Interviewer: The target is a heavy-metal-associated domain-containing protein from Eubacteriales, possibly just one domain of it: MNQVHYNVSGLINNPVKTQVKNVLEEIDGVQKVNIDLGRSTVEVHYNDPADDCSIRNAIEHVGCKVND

The starting nanobody is: QVQLVESGGGLVQAGGSLRLSCAASGRTFSHSVMGWFRQAQGKEREFVATISRRGSSTYYTNSVKGRFTISRDDATNTVYLQMNSLKPEDTAIYYCAAMDFLLRNGYDRESRYYYWGQGTQVTVSS

A model of the two together, with the target as the first chain:
């Protein structure tokens, strides 16, 4: 089980949080998604075939930006 | 953005083989899930195969399983479709396509693929 924890710009409200959570949960291999609006963070637990590049791509696909 | 160029199409006898290539340019190839679709004259475009970003997972439509193999080569930014035991029913324009991340329930839907090549014709004579 792999895990990433990102600082994410653009997590401005609950609708955006829901969009990000929904897209991440559709990725093949993603197991758990935790989003903290107050801290602007996204934590994802995943296995193959998911990977950190796919998770970053999905977050940016919603219109957010991964910082770090 | 990503630009995809297919090659390797042509005319082949039934039972023969062809290998299609799709060269990716623009953003890095390693950022993309790659797939092949095909469209026969007068029909809707249909899913053929897809391969994960790292090549660890491959998916095929039932009619090509055991005959077609998708692969990728990160050194040349190229995805391949090896087509064996070709049938006249395989005659179509074959399109390379790409998406940014692999969906567990959407890999076979053309609407999920954002980047498309121009296509290469494959004709299988009986």
């Amino acid at each position: 089980m792999n895990q990433v924890h990102y600082n994410v710009s653009g997590l401005i409200n609950n609708p955006v949080k829901t969009q990000v959570k929904n897209v991440l949960e559709e990725i093949d291999g993603v197991q758990k998604v935790n989003i903290d609006l107050g801290r602007s963070t996204v934590e994802v637990h995943y296995n193959d075939p998911a990977d950190d590049c796919s998770i970053r791509n999905a977050i940016e696909h919603v219109g957010c930006k991964v910082n770090d | 953005q990503v630009q995809l160029v297919e090659s390797g199409g042509g005319l082949v006898q039934a039972g023969g083989s062809l290998r299609l290539s799709c060269a990716a340019s623009g953003r890095t190839f390693s950022h993309s899930v790659m797939g092949w679709f095909r469209q026969a004259q007068g029909k809707e475009r249909e899913f053929v195969a897809t391969i994960s970003r790292r090549g660890s997972s491959t998916y095929y439509t039932n009619s090509v399983k055991g005959r077609f193999t998708i692969s990728r080569d990160d050194a040349t930014n190229t995805v391949y479709l090896q087509m064996n035991s070709l049938k006249p029913e395989d005659t179509a324009i074959y399109y390379c396509a790409a998406m940014d991340f692999l969906l567990r329930n959407g890999y076979d839907r053309e609407s999920r693929y954002y980047y498309w090549g121009q296509g290469t014709q494959v004709t299988v004579s009986s």

Designer: Every structure and every effect on binding here is a computer prediction, not a measurement.

Interviewer: Take H to I at binder position 31, numbering sequentially along each chain. That would impair recognition of the target. True?

Designer: Not true; predicted recognition stays about steady. The starting nanobody has no reliable placement on the target, and the new CDR1 isoleucine finds no lasting contact. The starting sequence remains the template, the design that further mutations build on.

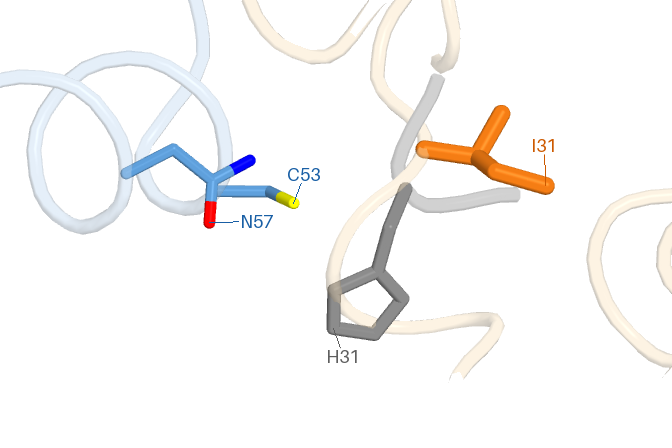
H to I at position 31 near target C53 and N57, with the old side chain gray, the new one orange and target residues blue. Here and below, any dashes link polar atoms that lie close in one sampled model; the text follows the consensus of the predictions, so the two can differ.

Interviewer: Does R to D at position 104, in CDR3, favour binding or disfavour it?

Designer: Disfavours it, as modelled, so the template stays. The charge reverses, but neither version docks convincingly, so no contact explains the drop.

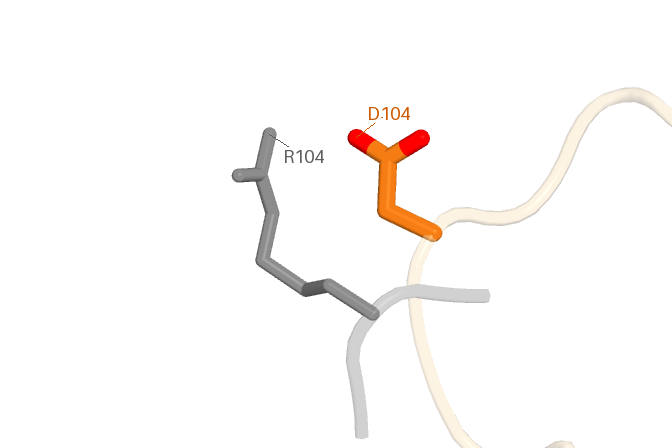
R to D at position 104, with the old binder laid onto the new pose and no target residue close enough to draw.

Interviewer: Can I order L to H at position 103 without worrying about losing binding?

Designer: Yes, predicted binding holds roughly steady, though from an uncertain baseline. Neither leucine nor the more polar histidine gives a settled pose. The template keeps leucine.

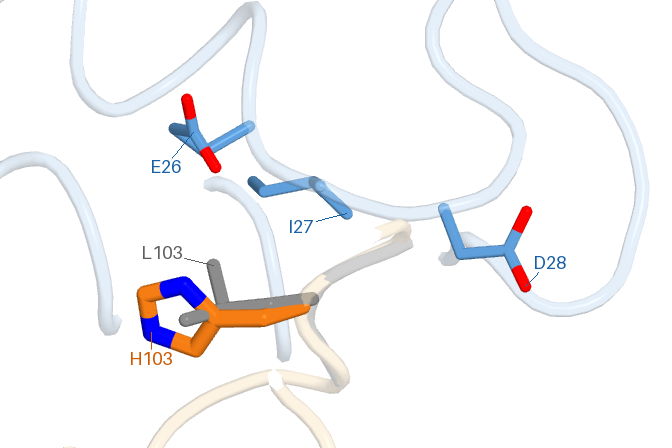
L to H at position 103, with target E26, I27 and D28.

Interviewer: Could R to N at position 53, together with R to D at position 54, cost the binder some grip?

Designer: Yes, the computed grip loosens, and both are dropped. CDR2 gives up positive charge and gains a negative one, but without a trustworthy pose before or after, I can't blame either mutation.

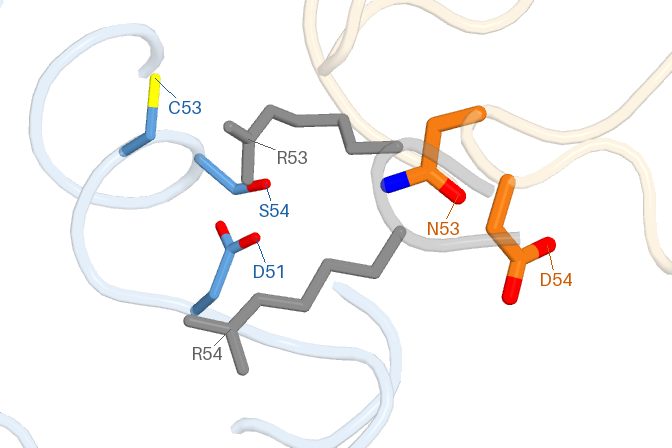
R to N at position 53 and R to D at position 54, with target D51, C53 and S54.

Interviewer: L to Y at position 103 would impair recognition. True?

Designer: Not true; predicted recognition improves greatly, and this design becomes the template. The nanobody now takes a defined position, with its Y103 resting against target E26. Tyrosine's broad ring may cover the glutamate's carbon stem better than leucine or the smaller histidine ring can.

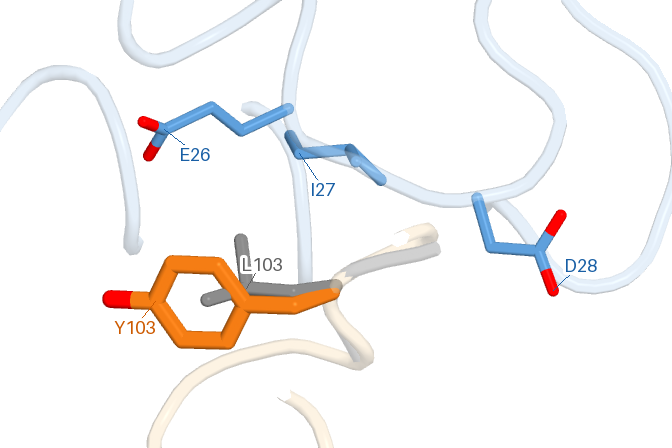
L to Y at position 103, with target E26, I27 and D28.

Interviewer: Does R to Y at position 104 favour binding or disfavour it?

Designer: It strongly disfavours predicted binding, so arginine stays. In the template, R104 hydrogen-bonds to the backbone of target E25, I27 and V30, pairs backbone to backbone with E26, and lies against I27 and D28. With tyrosine, the pose becomes unreliable. Arginine's branched tip can donate to several backbone carbonyls at once, which a lone hydroxyl probably cannot replace.

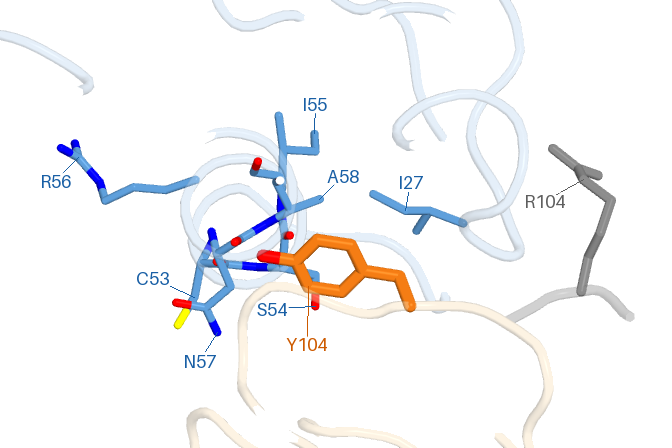
R to Y at position 104, laid onto the earlier pose, with target I27 and C53 through A58.

Interviewer: Can I order H to F at position 31 without worrying?

Designer: No, binding is expected to drop sharply, and the template keeps histidine. Binder H31 sits against target C53 and makes a hydrogen bond to N57 through the backbone. Phenylalanine merely grazes N57, perhaps because the larger ring fits poorly. Isoleucine looked neutral here, but that was before there was a defined interface to disturb.

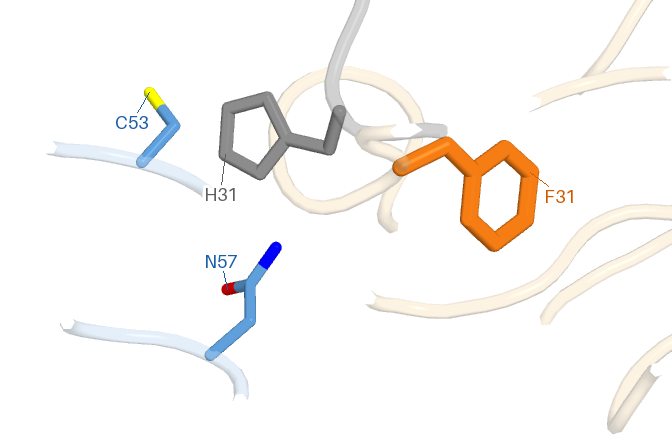
H to F at position 31, with target C53 and N57.

Interviewer: Could S to Q at position 56, with D to N at position 100, cost some grip?

Designer: Yes, the modelled grip loosens severely, and neither is kept. Binder S56 hydrogen-bonds to target D48, while binder D100 hydrogen-bonds to target H61 and, through the backbone, to N57. The variant has no dependable pose. One side chain grows and the other loses its charge, but their effects can't be separated.

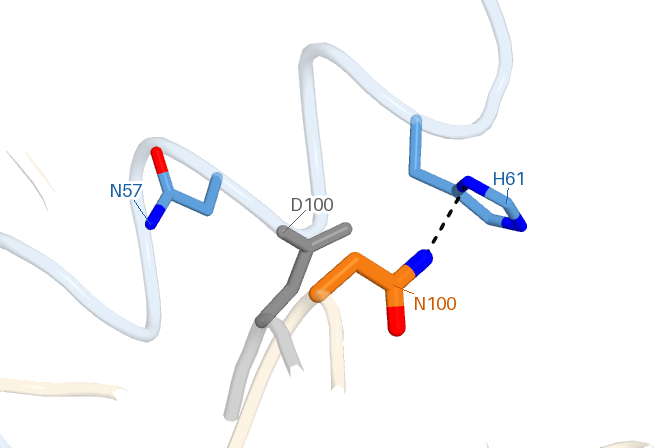
D to N at position 100, with target N57 and H61.

Interviewer: R to L at position 53 would impair recognition. True?

Designer: True, predicted recognition suffers badly, so the template is unchanged. Binder R53 forms a salt bridge with target D51 and touches C53. Leucine nestles against target D51, C53 and S54 but cannot make that bridge, and the hydrogen bond from binder S56 to target D48 also disappears. In this setting, the packing apparently fails to compensate.

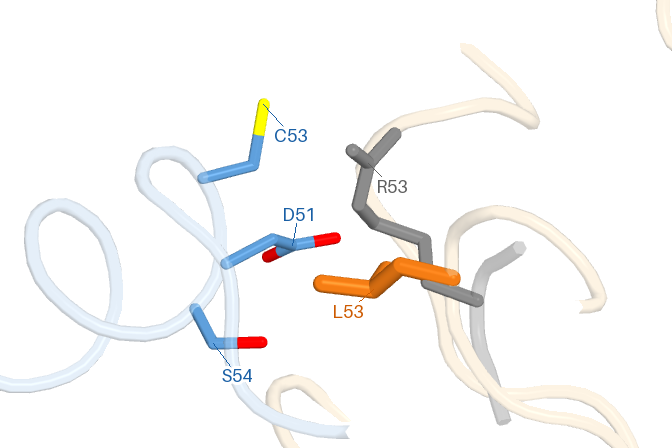
R to L at position 53, with target D51, C53 and S54.

Interviewer: Does L to E at position 102 favour binding or disfavour it?

Designer: Disfavours it heavily in the prediction, and leucine stays. Binder L102 pairs its backbone with that of target D28 and leans on D28 and P49. Glutamate leaves the docking uncertain, plausibly because it puts a negative charge beside an aspartate and removes a nonpolar partner for the proline.

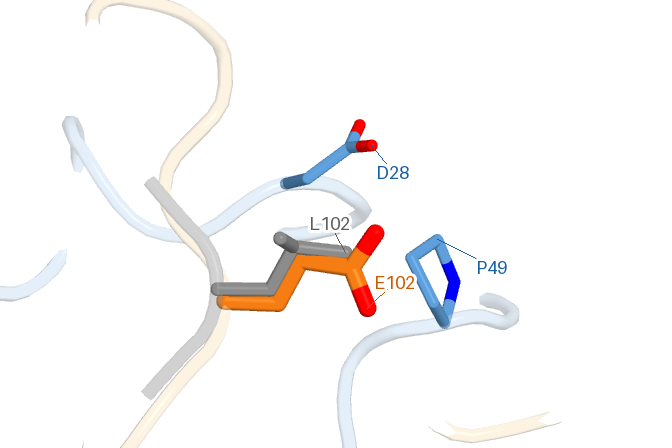
L to E at position 102, with target D28 and P49.

Interviewer: Can I order R to I at position 53 plus D to L at position 100 without losing binding?

Designer: Yes, predicted binding improves, and this is the new template. Binder I53 trades the salt bridge with target D51 for packing against D51, C53 and S54. Binder L100 keeps the backbone hydrogen bond to target N57 and now rests on H61 instead of hydrogen-bonding to it.

Nearby, binder R54 switches its salt bridge from target D51 to D52, and binder F101 gains contact with target E26. Binder S56 loses its hydrogen bond to target D48, and R104 its packing on target I27.

Interviewer: Which mutation deserves the credit?

Designer: Neither is isolated. Leucine at 53 touched the same residues and fared badly, so those contacts alone don't explain the gain. Isoleucine's shape, the leucine at 100, or both could matter.

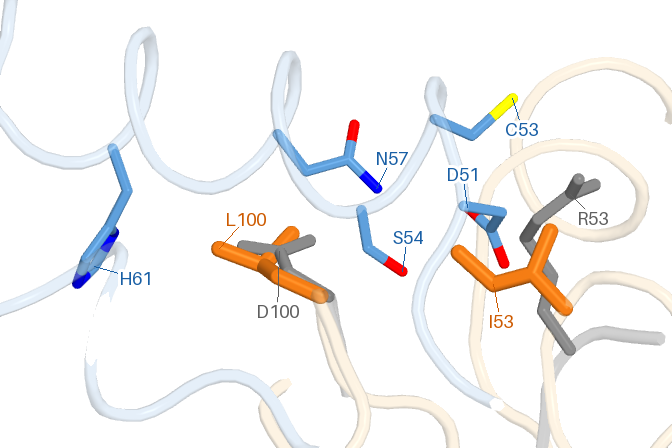
R to I at position 53 and D to L at position 100, with target D51, C53, S54, N57 and H61.

Interviewer: On this template, could R to Y at position 104 cost some grip?

Designer: Yes, the predicted grip loosens drastically, so arginine remains. R104 still bonds to the backbone of target E25, E26, I27 and V30 and touches D28, while tyrosine again yields no credible pose. The changes at binder positions 53 and 100 don't seem to make that anchor dispensable.

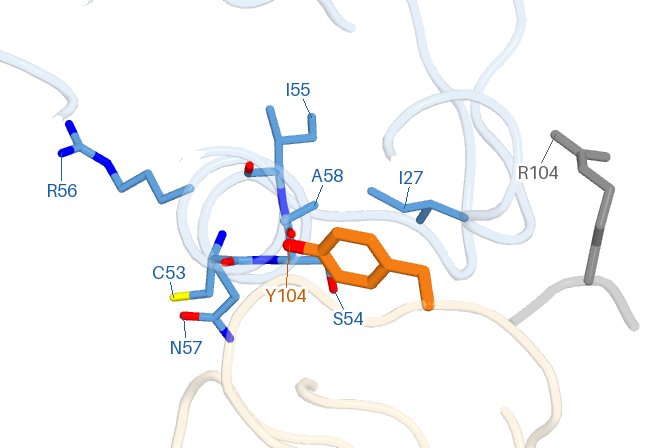
R to Y at position 104, overlaid on the earlier pose, with target I27 and C53 through A58.

Interviewer: S to L at position 56, with L to Y at position 102, would impair recognition. True?

Designer: True, modelled recognition is much poorer, and both are discarded. Binder S56 only brushes target D48 and P49, while L102 holds the backbone of target D28 and sits on P49. The variant doesn't settle into place. Both replacements are bulkier and might crowd the area around the proline, but either could be responsible.

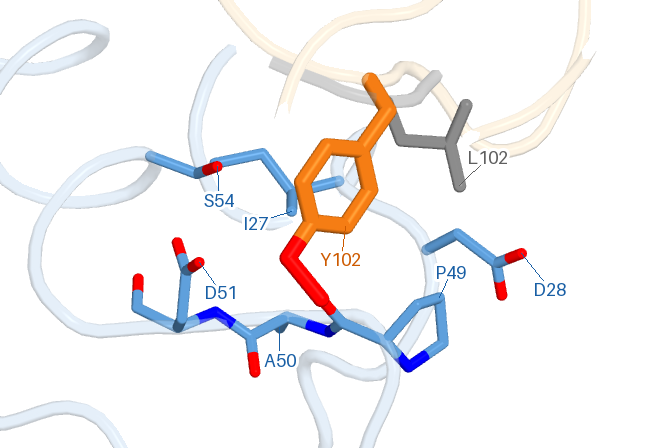
L to Y at position 102, with target I27, D28, P49, A50, D51 and S54.

Interviewer: Does S to A at position 57, in CDR2, favour binding or disfavour it?

Designer: Favours it, as computed, and alanine enters the template. The serine hardly reaches target P49, whereas alanine fits against it. A small nonpolar methyl probably suits the proline ring better than a hydroxyl does.

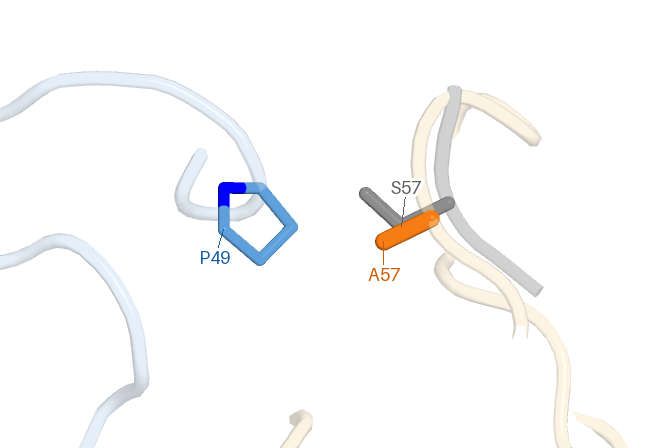
S to A at position 57, with target P49.

Interviewer: Can I order R to K at position 112 without worrying?

Designer: No, predicted binding drops, so arginine is retained. The charge is preserved and neither residue makes a consistent target contact, so the contacts leave this unexplained.

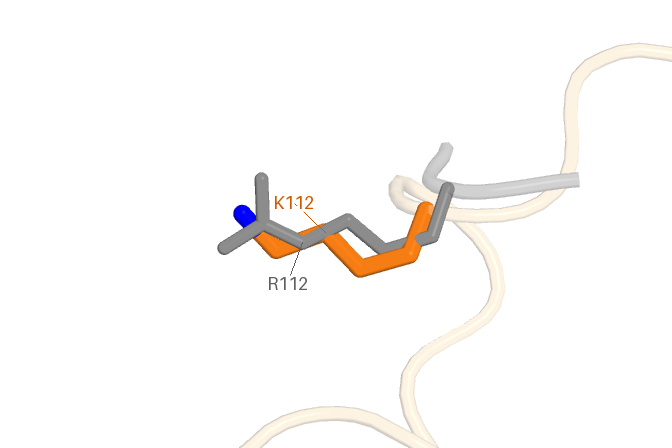
R to K at position 112, with no target residue close enough to draw.

Interviewer: Could L to D at position 102 cost some grip?

Designer: Yes, the expected grip is far weaker, and the template keeps leucine. L102 has its backbone bond to target D28 and its packing on D28 and P49, while aspartate gives no clear placement. Both acidic replacements fare badly, suggesting that negative charge suits this spot poorly at either length.

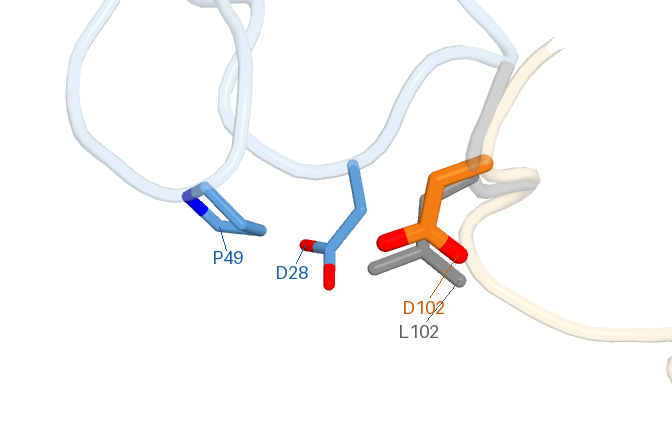
L to D at position 102, with target D28 and P49.

Interviewer: R to H at position 104 would impair recognition. True?

Designer: True, predicted recognition falls steeply, so arginine stays. Histidine keeps the backbone pairing with target E26 and the contact with D28, but loses the hydrogen bonds to E25, I27 and V30 and the packing on I27. That points to arginine's reach and hydrogen-bonding tip as what counts.

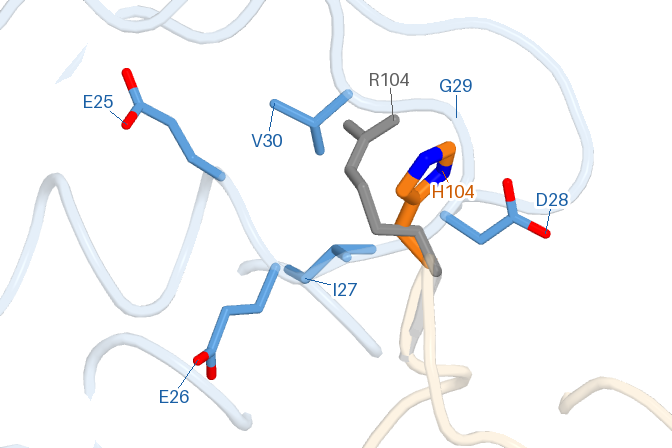
R to H at position 104, with target E25 through V30.

Interviewer: Which design comes out best overall?

Designer: The one with R to I at position 53, S to A at position 57, D to L at position 100 and L to Y at position 103. Its predicted binding is far better than the start's, with a confidently modelled interface: QVQLVESGGGLVQAGGSLRLSCAASGRTFSHSVMGWFRQAQGKEREFVATISIRGSATYYTNSVKGRFTISRDDATNTVYLQMNSLKPEDTAIYYCAAMLFLYRNGYDRESRYYYWGQGTQVTVSS

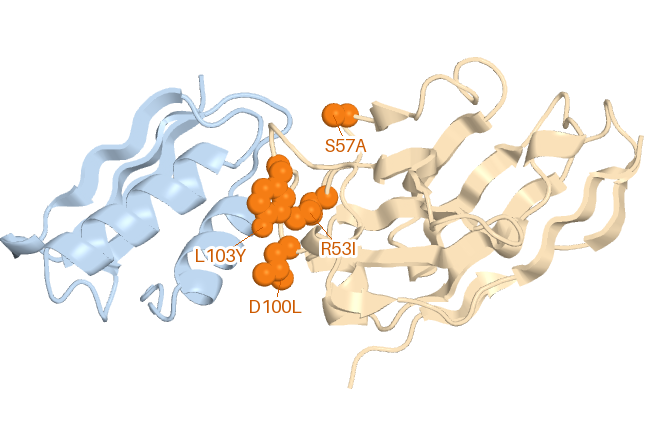
The final complex, with the target pale blue, the binder pale orange and the changed side chains as orange spheres.

Interviewer: What does this target want from a binder?

Designer: The predictions favour a CDR3 anchored along target E25 to V30. That means arginine at 104 to bond to the target backbone, tyrosine at 103 against target E26, and leucine at 102 on target D28 and P49. Binder F101 lies against target V23, E26, I27, S54 and A58, though it was never varied.

Around that core, they favour binder H31 at target C53 and N57, and a small nonpolar residue at binder position 57 against target P49. Binder I53, on target C53 and S54, and L100, on target H61, are supported only as a pair. Binder R54 adds a salt bridge to target D52, and Y59 a hydrogen bond to target D28.

On the binder, the predictions argue against acidic residues at 102, replacing R104, phenylalanine at 31, leucine alone at 53 and lysine at 112.